The surface this nanobody covers is mostly helical, with leucines, valines and tryptophans lying among charged side chains. It belongs to a tail assembly chaperone from Serratia fonticola.

Target sequence: MSDTTEGDLEKLLSTREIEVGKEKLTIREYSLIDSLALYQVIDPFIEALAEVMKASEMPDVEQVRAVMAEHKERIPELIGRAIDRPAAWVAKLSAADSLILIDWWWVLNRAFFIGAATRKIRATQGNKEK

Starting nanobody: QVQLQESGGGLVQPGGSLRLSCAASGRLFNILAMSWFRQAPGKEREFVATAINWGGITFYADSVQGRFTVSRDNAKNTVYLQMNSLKPEDTAVYYCAILLLDEDVEKKLYWGQGTQVTVSS

This is the structural model for those sequences.
Amino acid sequence: MSDTTEGDLEKLLSTREIEVGKEKLTIREYSLIDSLALYQVIDPFIEALAEVMKASEMPDVEQVRAVMAEHKERIPELIGRAIDRPAAWVAKLSAADSLILIDWWWVLNRAFFIGAATRKIRATQGNKEK
Amino acid sequence: QVQLQESGGGLVQPGGSLRLSCAASGRLFNILAMSWFRQAPGKEREFVATAINWGGITFYADSVQGRFTVSRDNAKNTVYLQMNSLKPEDTAVYYCAILLLDEDVEKKLYWGQGTQVTVSS
Repeated sequence: MSDTTEGDLEKLLSTREIEVGKEKLTIREYSLIDSLALYQVIDPFIEALAEVMKASEMPDVEQVRAVMAEHKERIPELIGRAIDRPAAWVAKLSAADSLILIDWWWVLNRAFFIGAATRKIRATQGNKEK
Repeated sequence: QVQLQESGGGLVQPGGSLRLSCAASGRLFNILAMSWFRQAPGKEREFVATAINWGGITFYADSVQGRFTVSRDNAKNTVYLQMNSLKPEDTAVYYCAILLLDEDVEKKLYWGQGTQVTVSS
């Protein structure tokens, strides 16, 4: 049991319990192991996000959802890793049941995705502007 | 390099209302969440409410659900806490917190100095 610390809000936003359909799920922020496990799958999504972010440093809800739609085949695996469920389980959810899951998955993991996309943008801009 | 300034605390009778404000200033690159915590005498700091910079999502502690409302003014980088139906148990110092990504894309957490709320007859 820890006292109040600098990481209180970060700790609060590292997991989230939600209900989806009839099941209770725990959504996690990606660990190091999660990020390594997703390494090959994640890059096309990060590239697409980086393209959106070139015009705006912080993508809005509609921009992110459009990128997810363009990469719909990958999204179930990305979400499944955060909830310890197979991609196939995620892919079978109704649209209605998936809304809260998709939003909280993004909320908990957007720093990871935005950070990765930002680093790609900066690597490209540094090369071009020199 | 980020400063948070809370205001709106004070003394109120049970059943009354108060509205807290917290204005953020400085180098605010990517705000992820703005939150309220509180600390009562002799107790650990506890979560109260969070406004997430995504889709209007808000989240509350069970003890304040239905009585407190968190909201944001993005143009002013300000978060508010509307506290209704106040109880003596709500007496605490209320702290604002902001979670952001800095220019090195690292998560940083900043705390305000707190504002006292006292609910008493």

All structures and binding outcomes here come from computation, and none is measured. Residues are numbered sequentially along each chain, with no antibody numbering scheme.

At the start, the binder's CDR1 lies against target M58 and R110, and CDR2 covers the region around target V61, W104 and V107. CDR3 reaches from target L9 to R122, while the framework meets target L9 and L12. Each design makes replacements in the best design so far, initially this one, and is compared with it.

In silico, I52W in CDR2 should lower affinity for the target. Tryptophan keeps the isoleucine's contacts with target W104 and V107 and adds L13. However, binder L32 loses its backbone hydrogen bond to target R110, and binder S35 and L99 leave target L9. Despite some new contacts elsewhere, the large ring may disturb how the binder sits.

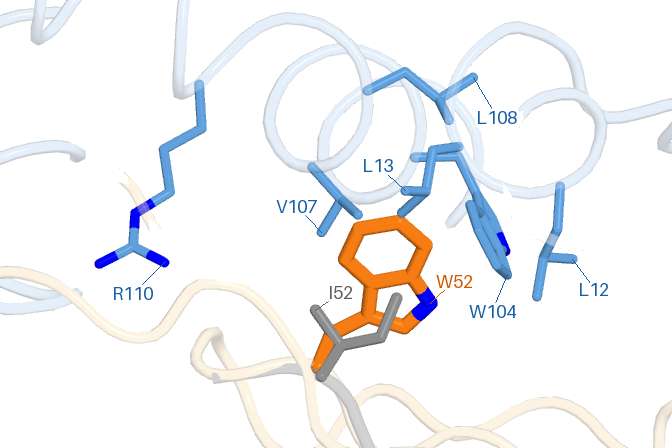
I52W near target L13, W104 and V107, with the old side chain gray, the new one orange and target residues blue. The close-ups each come from a single predicted structure, whose polar contacts are dashed; some don't hold up in repeat predictions, and the text doesn't count them.

After G55L/F59N, both in CDR2, the predicted affinity is lower. Leucine reaches target V61 and D103, where glycine only grazed V61. Asparagine hydrogen-bonds to target R16 but gives up the phenylalanine's packing against L12, R16 and W104, and binder contacts with target L9 and E10 also go. The polar bond may be poor compensation for an aromatic ring, though either replacement could be responsible.

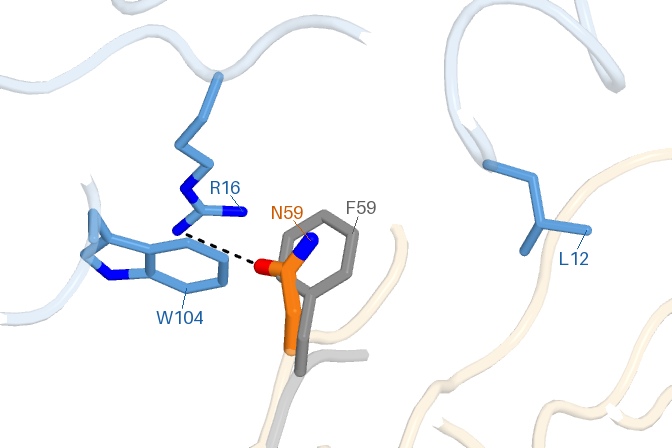
F59N with target L12, R16 and W104.

Predicted affinity after L109S, in CDR3, is improved. The leucine rested against target L9, whereas serine only brushes E10. Losing a contact does not explain a gain, but a small polar group may suit this acidic neighborhood better. L109S is carried forward.

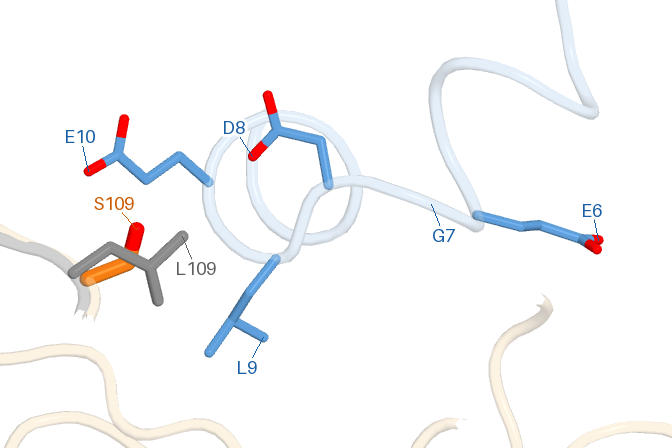
L109S beside target E6, L9 and E10.

The pair F59M/L99T should lower affinity in silico. Methionine still meets target L12, R16 and W104 but misses L13, which the phenylalanine reaches in the best design so far. In CDR3, threonine trades the leucine's contacts with target L9 and E10 for L13. Both changes plausibly thin the hydrophobic cover over this helix.

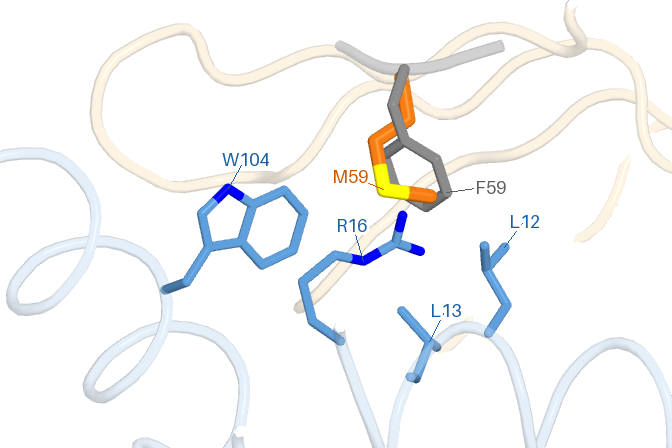
F59M with target L12, L13, R16 and W104.

With N30F/V105G/S109L, the computed affinity is lower. In CDR1, phenylalanine adds target I114 to the asparagine's contact with M58. In CDR3, glycine removes the valine's packing against target G115 and T118, and the restored leucine meets E6. Binder W54 and F59 also lose target D60 and R16, respectively. The missing valine and the loss of the favored serine are both plausible causes.

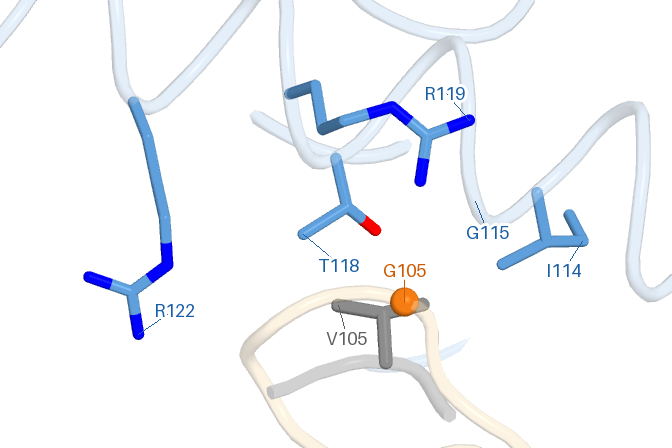
V105G facing target G115, T118 and R119.

Modelled affinity after K107R, in CDR3, is reduced. Arginine keeps the lysine's salt bridge to target E29 and its contact with A111, and binder S109 even gains a hydrogen bond to the backbone of target E6. These contacts leave the drop unexplained, but keeping the charge is evidently not enough.

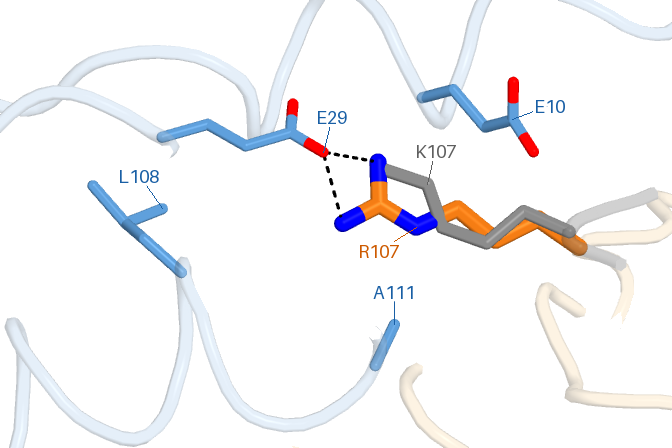
K107R with target E10, E29 and A111.

In silico, A97M at the base of CDR3 should weaken binding. Methionine settles against target L9, which alanine hardly reached. Binder F37 and K107 gain target D8 and E10, respectively, while binder W54 loses target D60. The contacts offer no clear cause, although the longer side chain may crowd its neighbors.

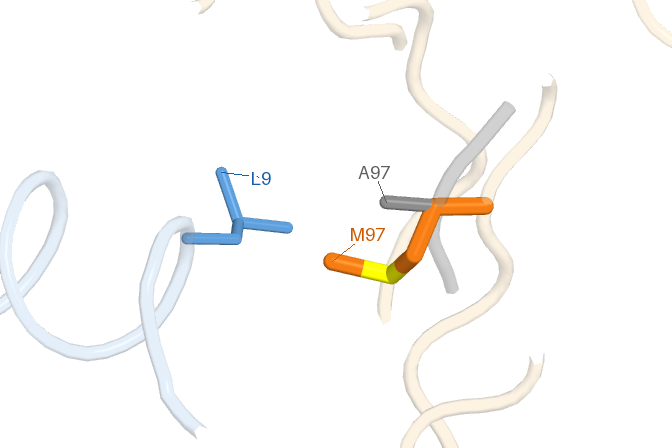
A97M next to target L9.

After N30L/V105L, the expected affinity is higher. Leucine at binder position 30 keeps target M58 and adds I114, while leucine at 105 extends the valine's coverage of G115 and T118 to R119. Binder F29 gains target M58 and binder L32 gains A111, although binder L101 gives up I114. Both leucines plausibly bury more nonpolar surface, which includes the stem of an arginine. Their separate contributions are unknown, and they are carried forward together.

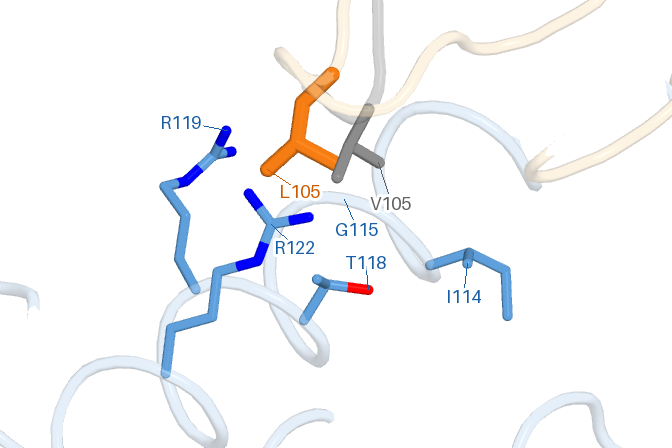
V105L along target G115, T118 and R119.

Predicted affinity after L32M/I52L/L105I is sharply reduced. The binder shifts on the target. Methionine in CDR1 stays against target R110 but loses the backbone hydrogen bond to it and the contact with A111. Leucine at 52 keeps target L13 and loses V107, and isoleucine at 105 leaves G115, T118 and R119, merely skimming I114. New polar contacts elsewhere do not make up for this. All three replacements preserve hydrophobicity, which suggests that shape matters at one or more of these sites.

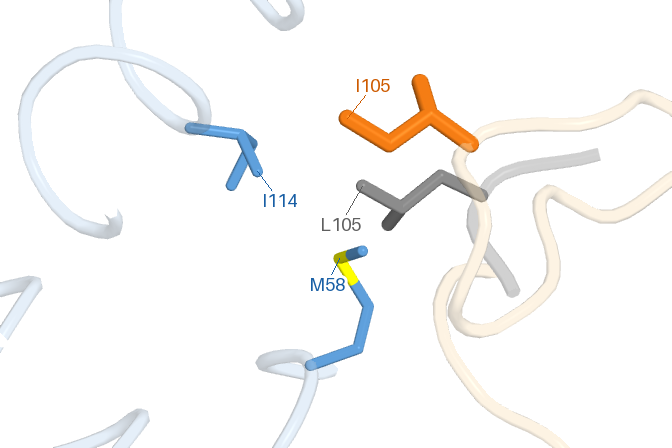
L105I near target M58 and I114, with the old binder laid onto the new pose.

The combination F59R/L105F should lower affinity greatly in silico. The binder can no longer be placed reliably, so its new contacts are unknown. Arginine might be repelled by target R16 where phenylalanine covered L12, L13 and W104, or the ring at 105 might fit poorly against target G115 and T118.

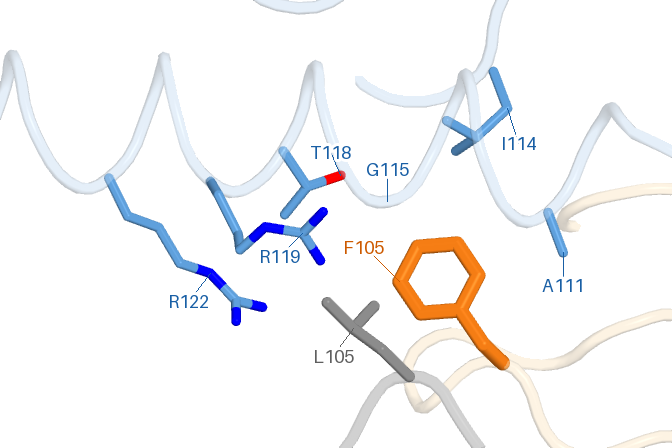
L105F with target G115, T118 and R119.

After F29L/L30N/N53D, the modelled affinity is lower. In CDR1, leucine loses the phenylalanine's contacts with target M58 and T118, and the return to asparagine at 30 gives up target I114. Aspartate in CDR2 preserves the backbone hydrogen bond to target R110. Weaker CDR1 packing is a likely explanation, though the added charge may also contribute.

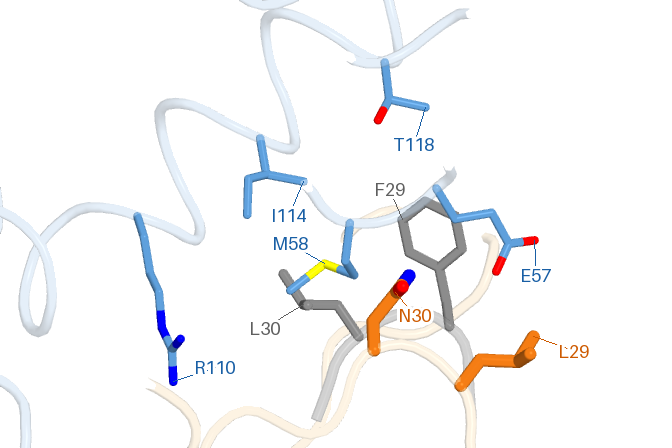
L30N and F29L near target M58, I114 and T118.

Computed affinity after W54M/L101F is greatly reduced. No dependable bound arrangement emerges. The CDR2 tryptophan had spanned target D60, V61, V64, W106 and V107, a broad patch that slender methionine probably cannot cover. The CDR3 leucine lay against target A111, where a ring might also cause trouble.

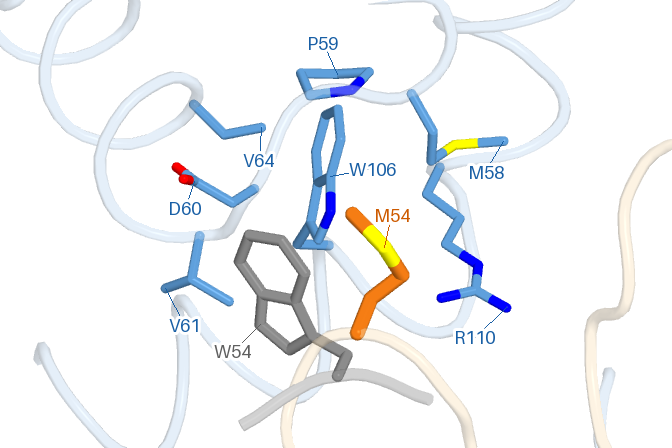
W54M with target D60, V61, V64 and W106.

In silico, K107H should lower affinity by a wide margin. Histidine meets target E10 but loses the salt bridge to E29 and the contact with A111, and binder S35 leaves target L9. Being shorter and mostly uncharged at neutral pH, histidine probably cannot replace the lysine's long reach to an acidic partner.

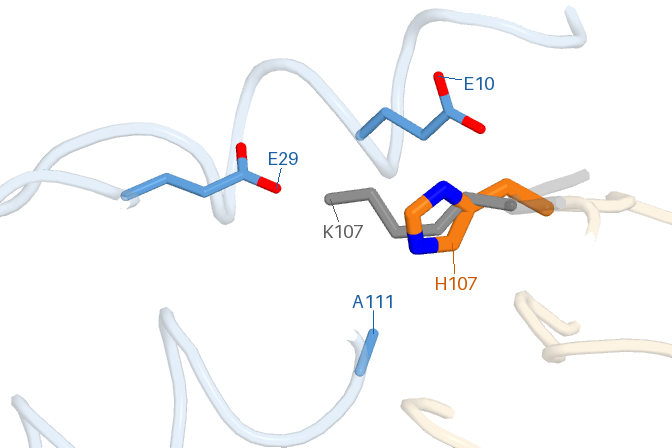
K107H with target E10, E29 and A111.

With F29Y/G55A/I57M, the predicted affinity is higher. Tyrosine keeps the ring against target M58 and T118 and adds a hydrogen bond to T118. In CDR2, methionine extends the isoleucine's contact with target W104 to D103 and V107, while alanine only skirts V61 and R65. Binder W54 gains a hydrogen bond to target D103, and binder L105 reaches target R122. Adding interactions while retaining the existing packing may explain the gain, but no single replacement can be credited. All three are carried forward.

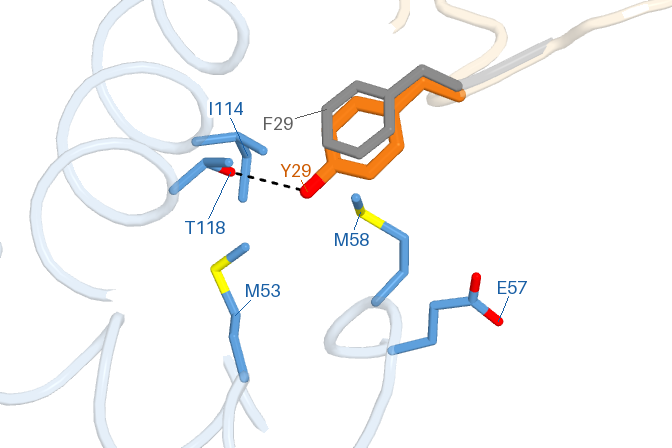
F29Y with target M58 and T118.

Expected affinity after S109T is essentially unchanged. Serine lightly touches target E6 and E10, and threonine is just as marginal near L9 and E10, although binder F37 loses target D8. Either small hydroxyl side chain seems acceptable here, and the serine stays.

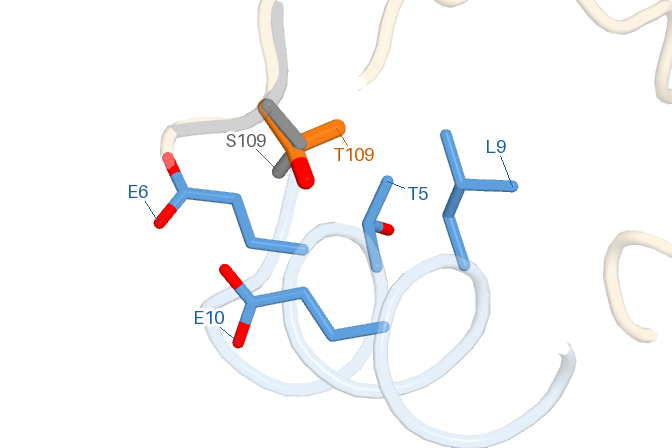
S109T beside target E6, L9 and E10.

In silico, Y29I/L32E should lower affinity. Isoleucine makes no lasting contact, forfeiting the tyrosine's packing and hydrogen bond. Glutamate keeps the backbone hydrogen bond to target R110 and adds a salt bridge, but loses the leucine's packing against R110 and A111. Binder L30 also leaves target I114. The new charge pair apparently cannot offset these losses.

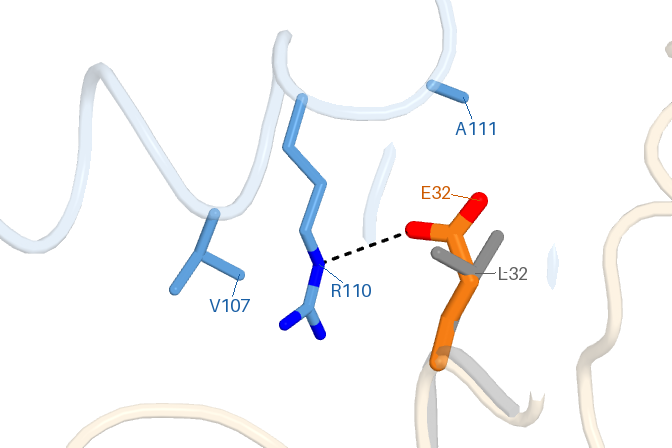
L32E with target V107, R110 and A111.

The best design overall carries F29Y/N30L/G55A/I57M/V105L/L109S. It is predicted to bind far better than the starting nanobody, and its interface is modelled with confidence.

Final nanobody: QVQLQESGGGLVQPGGSLRLSCAASGRLYLILAMSWFRQAPGKEREFVATAINWAGMTFYADSVQGRFTVSRDNAKNTVYLQMNSLKPEDTAVYYCAILLLDEDLEKKSYWGQGTQVTVSS

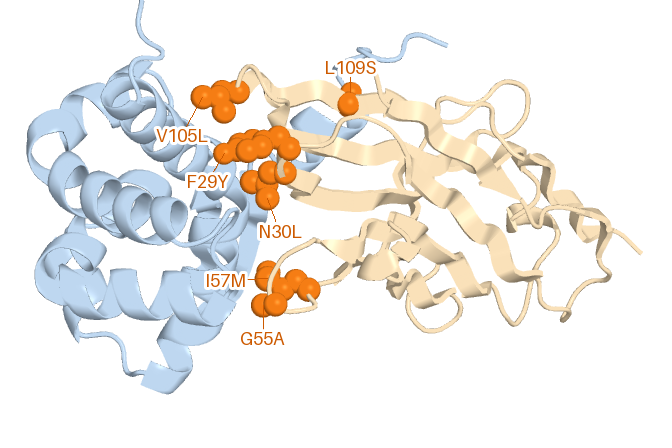
The final complex, with the target pale blue, the binder pale orange and the side chains that differ from the start as orange spheres.

On this target, the predictions favor well-fitted hydrophobic side chains supported by selected polar bonds. In the binder's CDR2, they favor W54 across target V61, V64 and W106, I52 and M57 against target W104 and V107, and F59 over target L12, L13 and R16. Binder F37, F47 and L99 extend the cover over target L9 and L12. Around target M58 and the helix from R110 to R122, they favor an aromatic binder residue at 29, with tyrosine able to bond to T118, and leucines at 30, 32, 101 and 105. Many of these preferences rest on combined replacements and are therefore tentative.

Single replacements give firmer guidance. The predictions favor lysine over arginine or histidine at binder position 107, opposite target E29, and a small polar residue at 109. They disfavor the extra bulk of tryptophan at 52 and methionine at 97. More broadly, they argue against trading established packing for a lone hydrogen bond or salt bridge, and in favor of preserving the backbone hydrogen bond between binder L32 and target R110.